The surface this antibody Fv covers belongs to an LSM domain-containing protein from Chlamydomonas. It spans helices, strands and the loops between them, and mixes leucines and valines with several lysines.

Target sequence: MDSINAVKKLLYRHLKVTLTDGRTVYGDFLSVDVQGAIVIGNAHEEVLTSSGNVEKRNMGMVLVPKSFQKKVELQGTLEEKLRLAAAVS

Starting design: VH: EVQLVESGGGLVQPGGSLRLSCAASGFTFSSYAMNWVRQAPGKGLEWVSYISRDGSSTYYADSVKGRFTISRDNAKNSLYLQMNSLRAEDTAVYYCARMDTGDLLIIINDDDVYWGQGTLVTVSS VL: DIVMTQSPLSLPVTPGEPASISCRSSQSLLLLPGYNLLDWYLQKPGQSPQLLIYLASNRASGVPDRFSGSGSGTDFTLKISRVEAEDVGVYYCMQRLSLPTFGQGTRLEIK

Computed backbone of the complex, before any changes:
Amino acid sequence: MDSINAVKKLLYRHLKVTLTDGRTVYGDFLSVDVQGAIVIGNAHEEVLTSSGNVEKRNMGMVLVPKSFQKKVELQGTLEEKLRLAAAVS
Amino acid sequence: EVQLVESGGGLVQPGGSLRLSCAASGFTFSSYAMNWVRQAPGKGLEWVSYISRDGSSTYYADSVKGRFTISRDNAKNSLYLQMNSLRAEDTAVYYCARMDTGDLLIIINDDDVYWGQGTLVTVSS
Amino acid sequence: DIVMTQSPLSLPVTPGEPASISCRSSQSLLLLPGYNLLDWYLQKPGQSPQLLIYLASNRASGVPDRFSGSGSGTDFTLKISRVEAEDVGVYYCMQRLSLPTFGQGTRLEIK
């Protein structure tokens, strides 16, 4: 009910998911299912090379099960979060 | 080891001013939004104010809006609360807290939530 | 503002017995499936608040497994399966879907 409306307002925001094994996947928030699995579009992993540069490893479309999600960060501001909370109330 | 240490509390008369400080260590202070939370004697917790990582955005509880100003100095790893036009109902222990990064963020805890020990502010004639 | 309502406000418990604390929010705290932005804190006498449960059901590091959180949307519960003397203090629920607000607190005491 209200969760569907909240999800619609979060779609396509830039997303950073830290996995339980410590890897970090970036991309766009495409969907989440009722089990909490998240689909990430234009996904990539950033890896720090031995020279100190950040290398991107493209992954396409990635499904992350809830059990693998250590941390999920959606791009936005507190102002946007507050507007979202007000709109869904 | 993450540490947050508040200071600057004390006794002040109604209408007076006081500036609280919070010294942060053990983490990259500039990467985290910070909060002030207060607790009146024998009462519950009340969120007071928020400041974003770079200081560009600030928010206040209605009870303090216009009287309190939150600020930070990332070079000194320090958070501040300037309290003006103090009232008896502002009497509380004030906590500095790292509770949330402030963005649309879902946090798996342990590494993201810390509170200082608090500093007592008493507003009394 | 999102109003957080706790019950009971006072909870005397015999050691070894279970305890249950309810928290209700004035609006849903469910941001994503499985992500309710509701945390539980314990404030022991003379101490700062400490995180017990985050995102409704996840125990913070070092929190004994006798503590568990459940619920979704607007209704949440903190349970202690066997209360110990060290569990004395005030328990708060807090929402962080919006600007943080706390429940009134539940004072747990040993009788």

Binder residues carry H: for the heavy chain or L: for the light chain, and target residues have no prefix. Numbering runs sequentially along each chain. All structures and binding effects here are predicted by computation, and none is an experimental finding.

At the start, CDR-H3 lies along the target strand around Lys71 and Leu74, while CDR-L1 reaches Leu10, Phe29 and Gln69. CDR-H2 and CDR-L3 meet the helix carrying Leu78, Lys81 and Leu82. Each new design is made from the best design so far.

## Design 1

Does the variant with H:L105Y and L:L32K outperform the starting design at binding? No, it is predicted to underperform badly.

H:Leu105 only grazes Val72, Glu73 and Leu74, while L:Leu32 rests against Phe29. The variant has no reliable pose, so its contacts are unknown. A charged lysine plausibly suits that aromatic neighbour poorly, though the two changes are not tested apart.

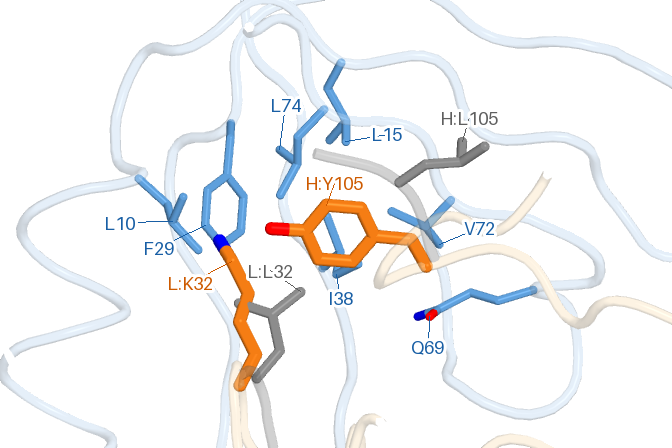
H:L105Y and L:L32K are laid onto the earlier pose near Phe29, Val72 and Leu74, with old side chains gray, new ones orange and target residues blue. The close-ups each come from a single predicted structure, whose polar contacts are dashed; the text counts only contacts that most of the models share.

## Design 2

Do H:L104D and L:P33D impair binding to the target? Yes, predicted binding is severely impaired.

H:Leu104 lies against Gly76 and Lys81 and shares a backbone hydrogen bond with Leu74. L:Pro33 sits on Val32, Asp33 and Val34. No dependable pose emerges with the aspartates. Burying their charges may be costly, and Asp33 could repel the one in CDR-L1.

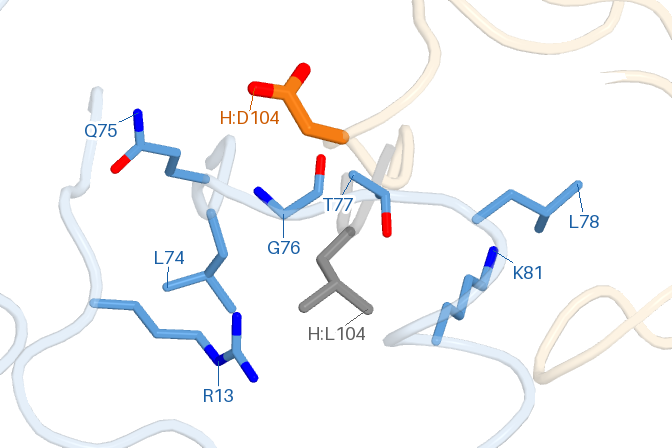
H:L104D is laid onto the earlier pose beside Leu74, Gly76 and Lys81.

## Design 3

Does the variant with L:Y35F and L:L99P bind more tightly than the best design so far? No, it is expected to bind far less tightly.

L:Tyr35 leans on Lys66 and hydrogen bonds to Gln69, and L:Leu99 contacts Leu82. The variant cannot be placed with confidence. Phenylalanine lacks the hydroxyl for that bond, and proline could distort CDR-L3, so either may be responsible.

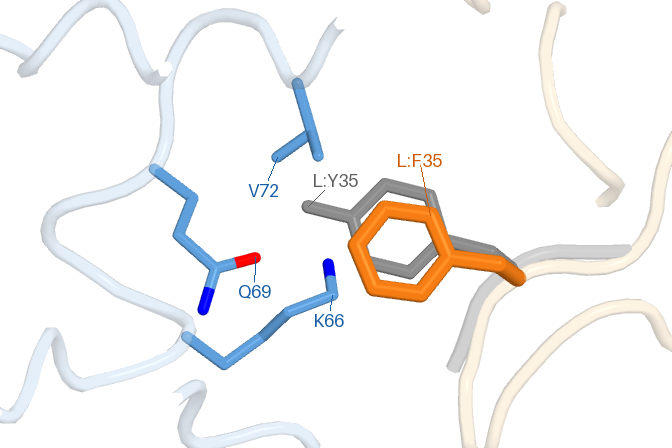
L:Y35F is overlaid on the earlier pose near Lys66, Gln69 and Val72.

## Design 4

Do H:S57T and L:G34L strengthen or weaken the complex? They do neither in the prediction, so the starting design stays.

Neither serine nor threonine at H:57, in CDR-H2, keeps steady contact with the target. L:Gly34 skims Lys66, whereas the leucine settles against Gln35, and H:Leu105 gains a backbone hydrogen bond with Leu74. These contacts do not explain the lack of improvement.

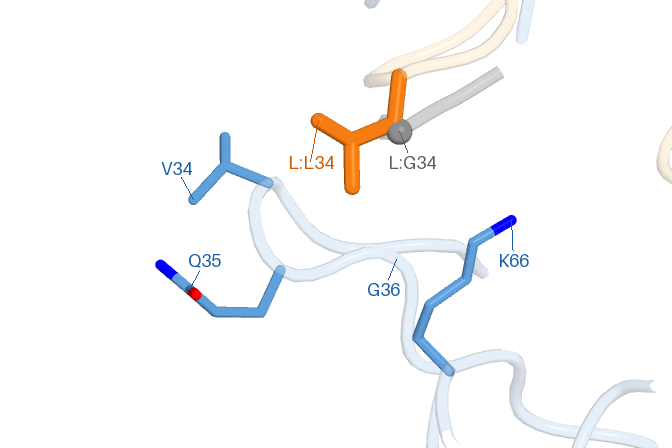
L:G34L is shown with Val34, Gln35, Gly36 and Lys66.

## Design 5

Does the variant with H:L104V and H:L105Y outperform the best design so far? No, they are predicted to perform alike, and neither change is kept.

H:Val104 loses the leucine's backbone bond and only brushes Leu74, Gln75 and Gly76, while H:Tyr105 now presses on Leu74. One gain may offset the other loss. Tyrosine is tolerated here, which casts more suspicion on L:L32K in design 1.

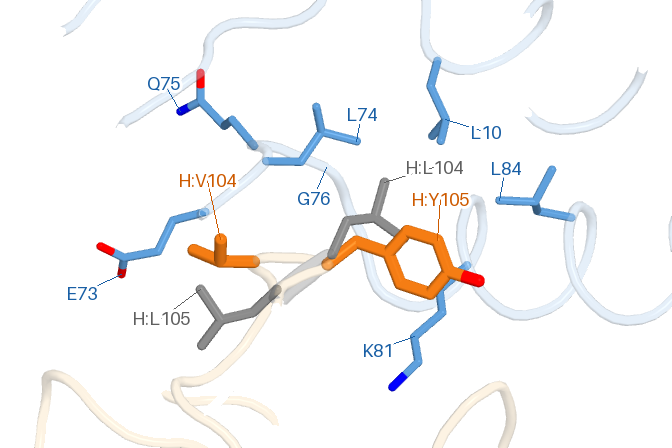
H:L104V and H:L105Y appear beside Glu73, Leu74, Gly76 and Lys81.

## Design 6

Do H:G102M and L:Q27F impair binding? Yes, computed binding falls sharply.

H:Gly102 has no steady target partner, while L:Gln27 touches Ser89 and hydrogen bonds to the Ala85 backbone. The variant's placement is uncertain. Phenylalanine cannot make that side-chain bond, and methionine may restrict a bend in CDR-H3 that glycine allows.

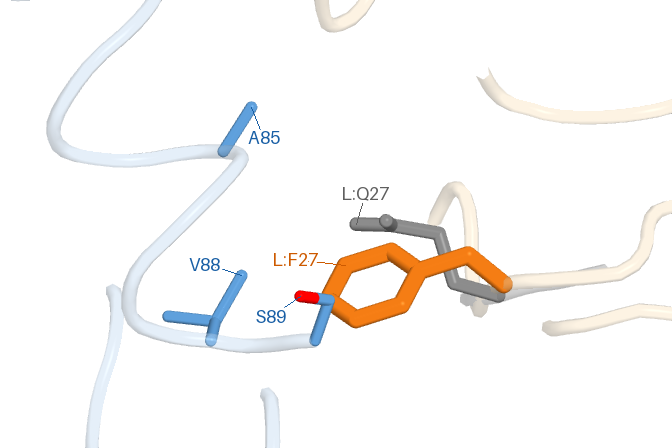
L:Q27F is laid onto the earlier pose near Ala85, Val88 and Ser89.

## Design 7

With L:Y35M and L:S98N, does the antibody hold the target more tightly? No, its predicted hold is much looser.

Methionine removes the ring and hydroxyl that L:Tyr35 presents to Lys66 and Gln69, while L:Ser98 has only glancing contact with Leu82 and Ala85. No trustworthy pose results. Together with design 3, this suggests the tyrosine matters, although both designs carry a second change.

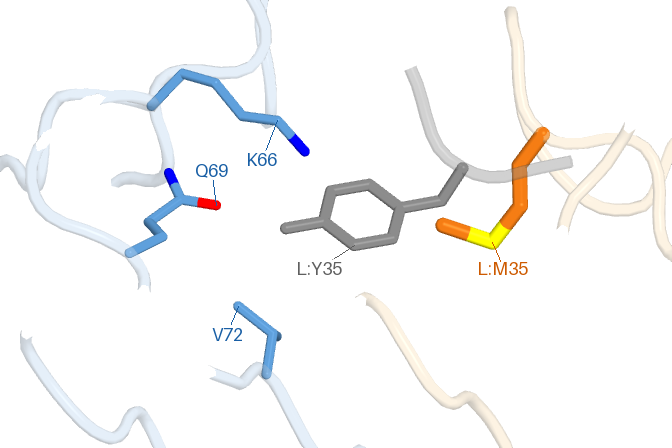
L:Y35M is shown with Lys66, Gln69 and Val72.

## Design 8

Do H:Y59D and L:L99M strengthen or weaken the complex? They are predicted to weaken it.

H:Tyr59 covers Leu78 and Leu82, and L:Leu99 also meets Leu82. The new contacts cannot be assigned reliably. A small, charged aspartate seems a poor cover for these helix leucines, though the more flexible methionine may contribute.

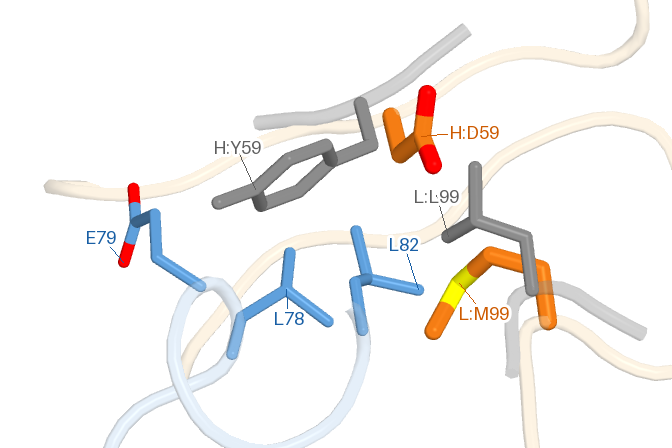
H:Y59D and L:L99M appear beside Leu78, Glu79 and Leu82.

## Design 9

Does the variant with H:D103L and H:L104G outperform the best design so far? No, its modelled binding is far poorer.

H:Asp103 sits at the fringe of Leu74, Gly76 and Thr77, whereas H:Leu104 is in close contact with Gly76 and Lys81. The variant finds no convincing pose. Glycine removes that side chain and may loosen the backbone that bonds to Leu74, which a leucine next door apparently does not remedy.

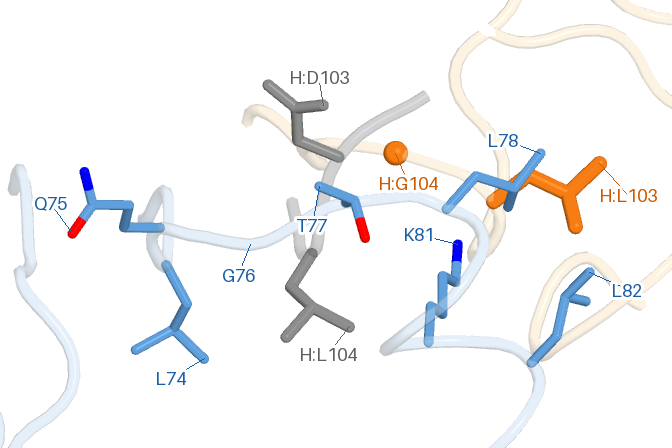
H:D103L and H:L104G are overlaid on the earlier pose near Leu74, Gly76, Thr77 and Lys81.

## Design 10

Do H:I108N and L:S98E impair binding? Yes, a large loss is predicted.

H:Ile108 lies against Lys70 and Lys71, whose long side chains offer nonpolar surface as well as charge. Asparagine may cover this poorly, and glutamate at L:98 would put a charge near Leu82 and Ala85. Without a reliable new pose, both explanations remain tentative.

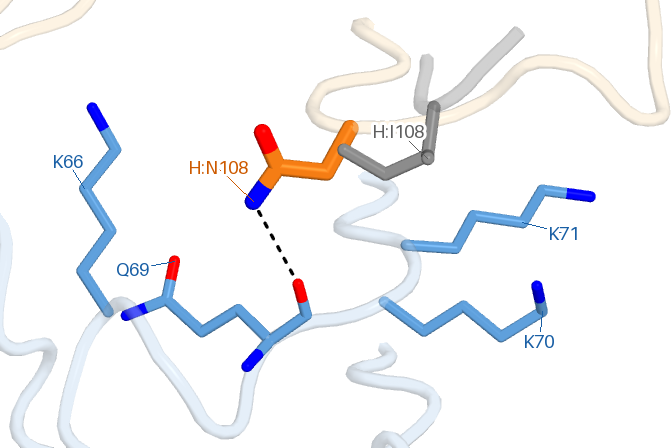
H:I108N is shown with Lys66, Gln69, Lys70 and Lys71.

## Design 11

Does the variant with L:P33L and L:S98Y bind more tightly? No, it is computed to bind far less tightly.

Both changes add bulk, one where L:Pro33 meets Val32, Asp33 and Val34, and the other beside Leu82 and Ala85. The resulting pose is unresolved. Crowding at either site is possible, as is loss of the loop shape that proline imposes.

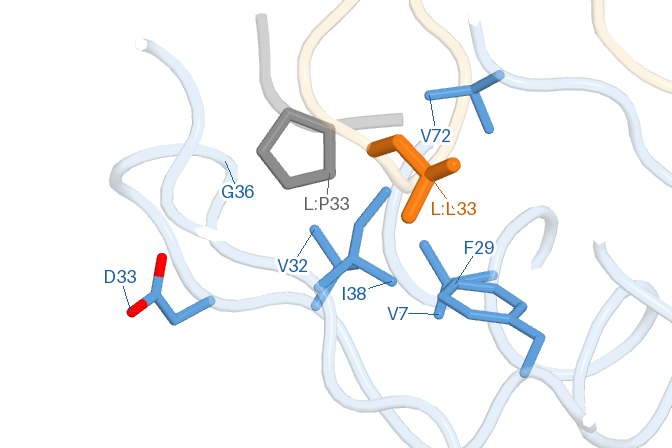
L:P33L is laid onto the earlier pose near Val7, Phe29, Val32 and Asp33.

## Design 12

Do H:L104E and L:L32T strengthen or weaken the complex? They greatly weaken the modelled complex.

The leucines that meet Gly76 and Lys81 on one side and Phe29 on the other give way to more polar residues, and no credible pose remains. Lost nonpolar contact is a likely cause. Any attraction between the glutamate and Lys81 seems insufficient to rescue the pair.

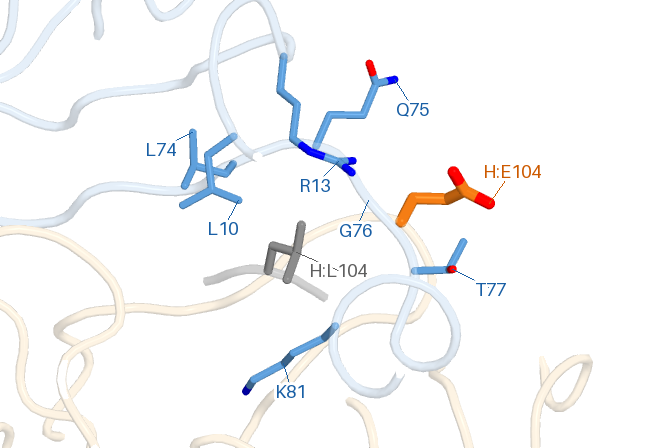
H:L104E is overlaid on the earlier pose beside Leu74, Gly76 and Lys81.

## Design 13

Does the variant with H:L105F and L:P33A outperform the best design so far? No, it is predicted to fall far short, leaving the starting design in place.

Phenylalanine enlarges a residue at the edge of Leu74, and alanine removes the proline ring next to Val32. The new contacts are uncertain. Since design 5 tolerates an aromatic residue at H:105, losing L:Pro33 is the likelier problem.

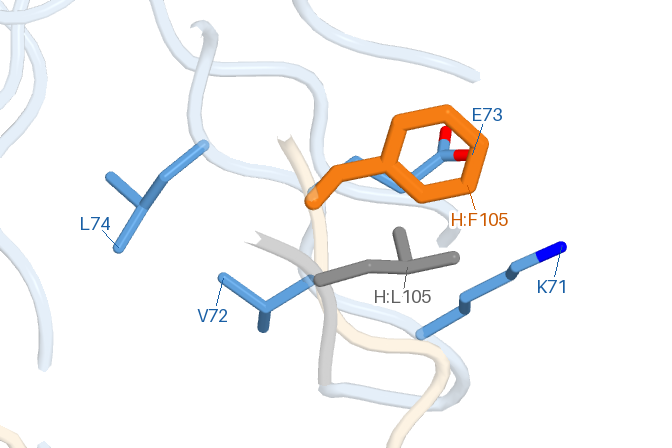
H:L105F is laid onto the earlier pose along Lys71, Val72, Glu73 and Leu74.

## Design 14

Do H:T101I and L:S98T impair binding? No, they improve predicted binding, and both are carried forward.

H:Thr101 has no steady contact, but H:Ile101 hydrogen bonds to Lys81 through its backbone, which suggests an effect on loop position. L:Thr98, like the serine, just brushes Leu82 and Ala85.

Contacts also shift in CDR-L1. L:Leu32 gains Ala6 and L:Pro33 gains Ser3 and Val7, while L:Gln27 releases Ala85 and Ser89 and L:Leu31 leaves Leu10. The benefit may come from this broader reseating, and neither change can take sole credit.

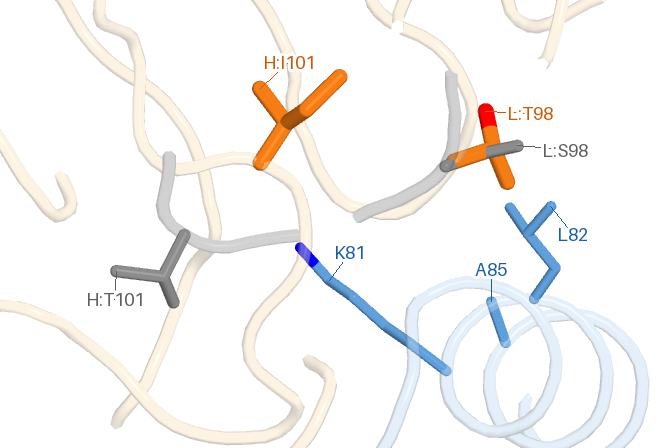
H:T101I and L:S98T appear near Lys81, Leu82 and Ala85, with the old binder laid onto the new pose.

## Design 15

Does adding L:L55D and L:R96Y give tighter binding than design 14? Yes, tighter binding is predicted, and this becomes the best design so far.

L:Leu55 in CDR-L2 has no steady partner, whereas L:Asp55 forms a salt bridge with Lys66. L:Arg96 makes a backbone hydrogen bond to Lys81 but also puts a positive charge near it. Tyrosine keeps the bond and removes the charge. Elsewhere, L:Thr98 closes onto Leu82 and L:Leu31 loses contact with Leu84. Both changes plausibly suit the target's lysines, though their shares are unknown.

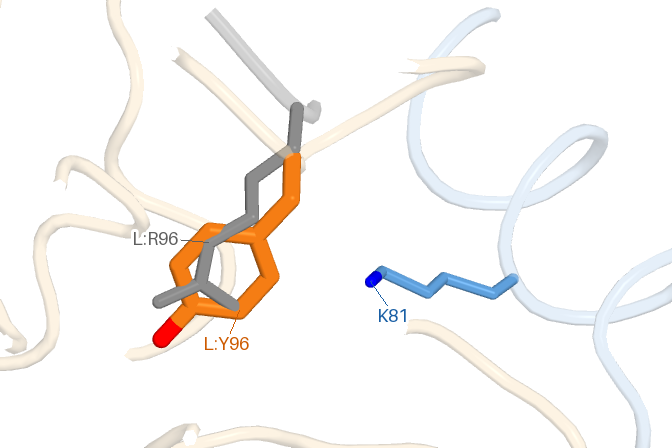
L:R96Y is shown beside Lys81.

## Design 16

Do H:D100G and L:T98V strengthen or weaken the complex? They are expected to weaken it relative to design 15.

H:Asp100, paired with Lys81 at the start, by now forms a salt bridge with Lys71, despite lying near the like-charged Glu73. Glycine makes no steady contact. L:Val98 meets Leu82 as threonine does, and H:Ile101 gains contact with Leu78. The lost salt bridge or a floppier loop therefore seems the likelier cost.

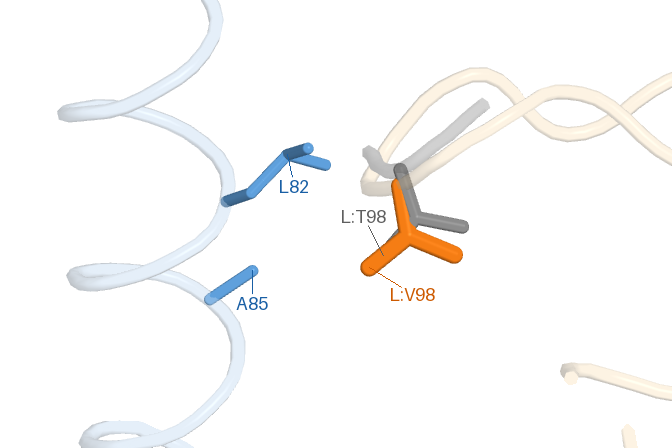
L:T98V is shown with Leu82 and Ala85.

## Design 17

Does the variant with H:I101L and L:Y96D outperform design 15? No, it underperforms in the prediction and is not kept.

H:Leu101 trades the backbone bond to Lys81 for contact with Leu78, while H:Ile106 picks up a backbone bond to that lysine. L:Asp96 retains the tyrosine's backbone bond but forms no salt bridge. These contacts do not clearly explain the loss, though an unpaired charge or altered loop shape could.

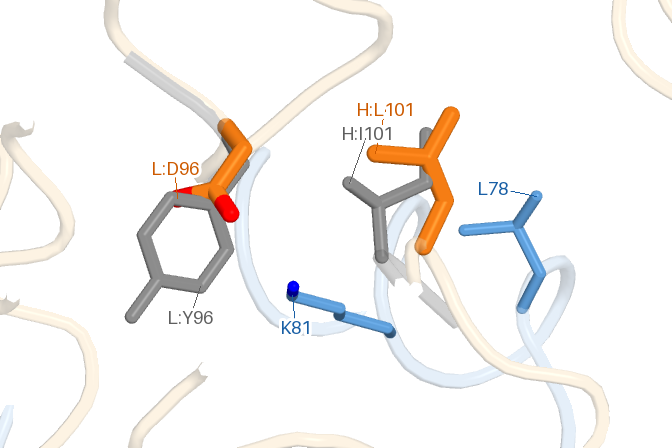
H:I101L and L:Y96D appear beside Leu78 and Lys81.

## The resulting design

Design 15 is the best overall. It carries H:T101I, L:L55D, L:R96Y and L:S98T, and is predicted to bind far better than the start, with a confidently modelled interface.

Final design: VH: EVQLVESGGGLVQPGGSLRLSCAASGFTFSSYAMNWVRQAPGKGLEWVSYISRDGSSTYYADSVKGRFTISRDNAKNSLYLQMNSLRAEDTAVYYCARMDIGDLLIIINDDDVYWGQGTLVTVSS VL: DIVMTQSPLSLPVTPGEPASISCRSSQSLLLLPGYNLLDWYLQKPGQSPQLLIYDASNRASGVPDRFSGSGSGTDFTLKISRVEAEDVGVYYCMQYLTLPTFGQGTRLEIK

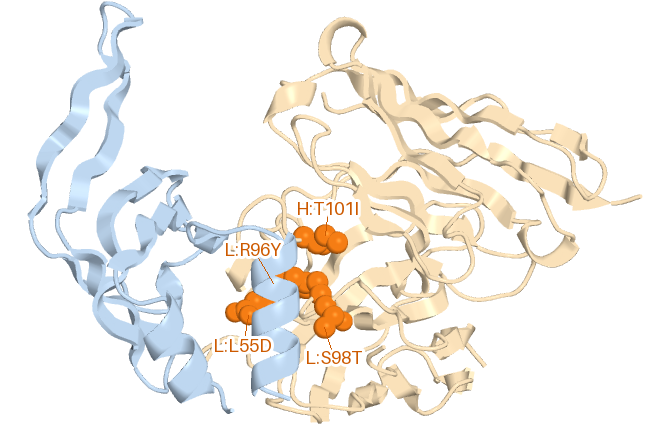
The whole final complex has the target in pale blue and the binder in pale orange, with side chains that differ from the start as orange spheres.

## What this target wants

The predictions favor a nonpolar CDR-H3 stretch running along the target strand. In the final model, H:Leu105 pairs backbone to backbone with Leu74, H:Ile107 and H:Ile108 do so with Val72, and H:Leu104 and H:Ile106 lie against Glu73.

They also favor nonpolar or aromatic cover for the helices. L:Leu32 and L:Pro33 cover the patch around Val7. H:Tyr50, H:Tyr59, L:Leu97, L:Thr98 and L:Leu99 share Leu78, Leu82 and Ala85. Between these regions, L:Tyr35 supplies a ring against Ile38 and Lys66 and hydrogen bonds to Gly36 and Gln69.

Acidic side chains are favored where they reach a lysine: L:Asp55 with Lys66, H:Asp100 with Lys71 and H:Asp111 with Lys70. Lys81 instead takes backbone bonds from the uncharged H:Ile101 and L:Tyr96.

The predictions argue against putting charges in place of nonpolar contacts, leaving a positive charge beside Lys81, introducing glycine at H:100 or H:104, and replacing L:Pro33 or L:Tyr35. Because the changes come in pairs, each preference for a single position remains an inference.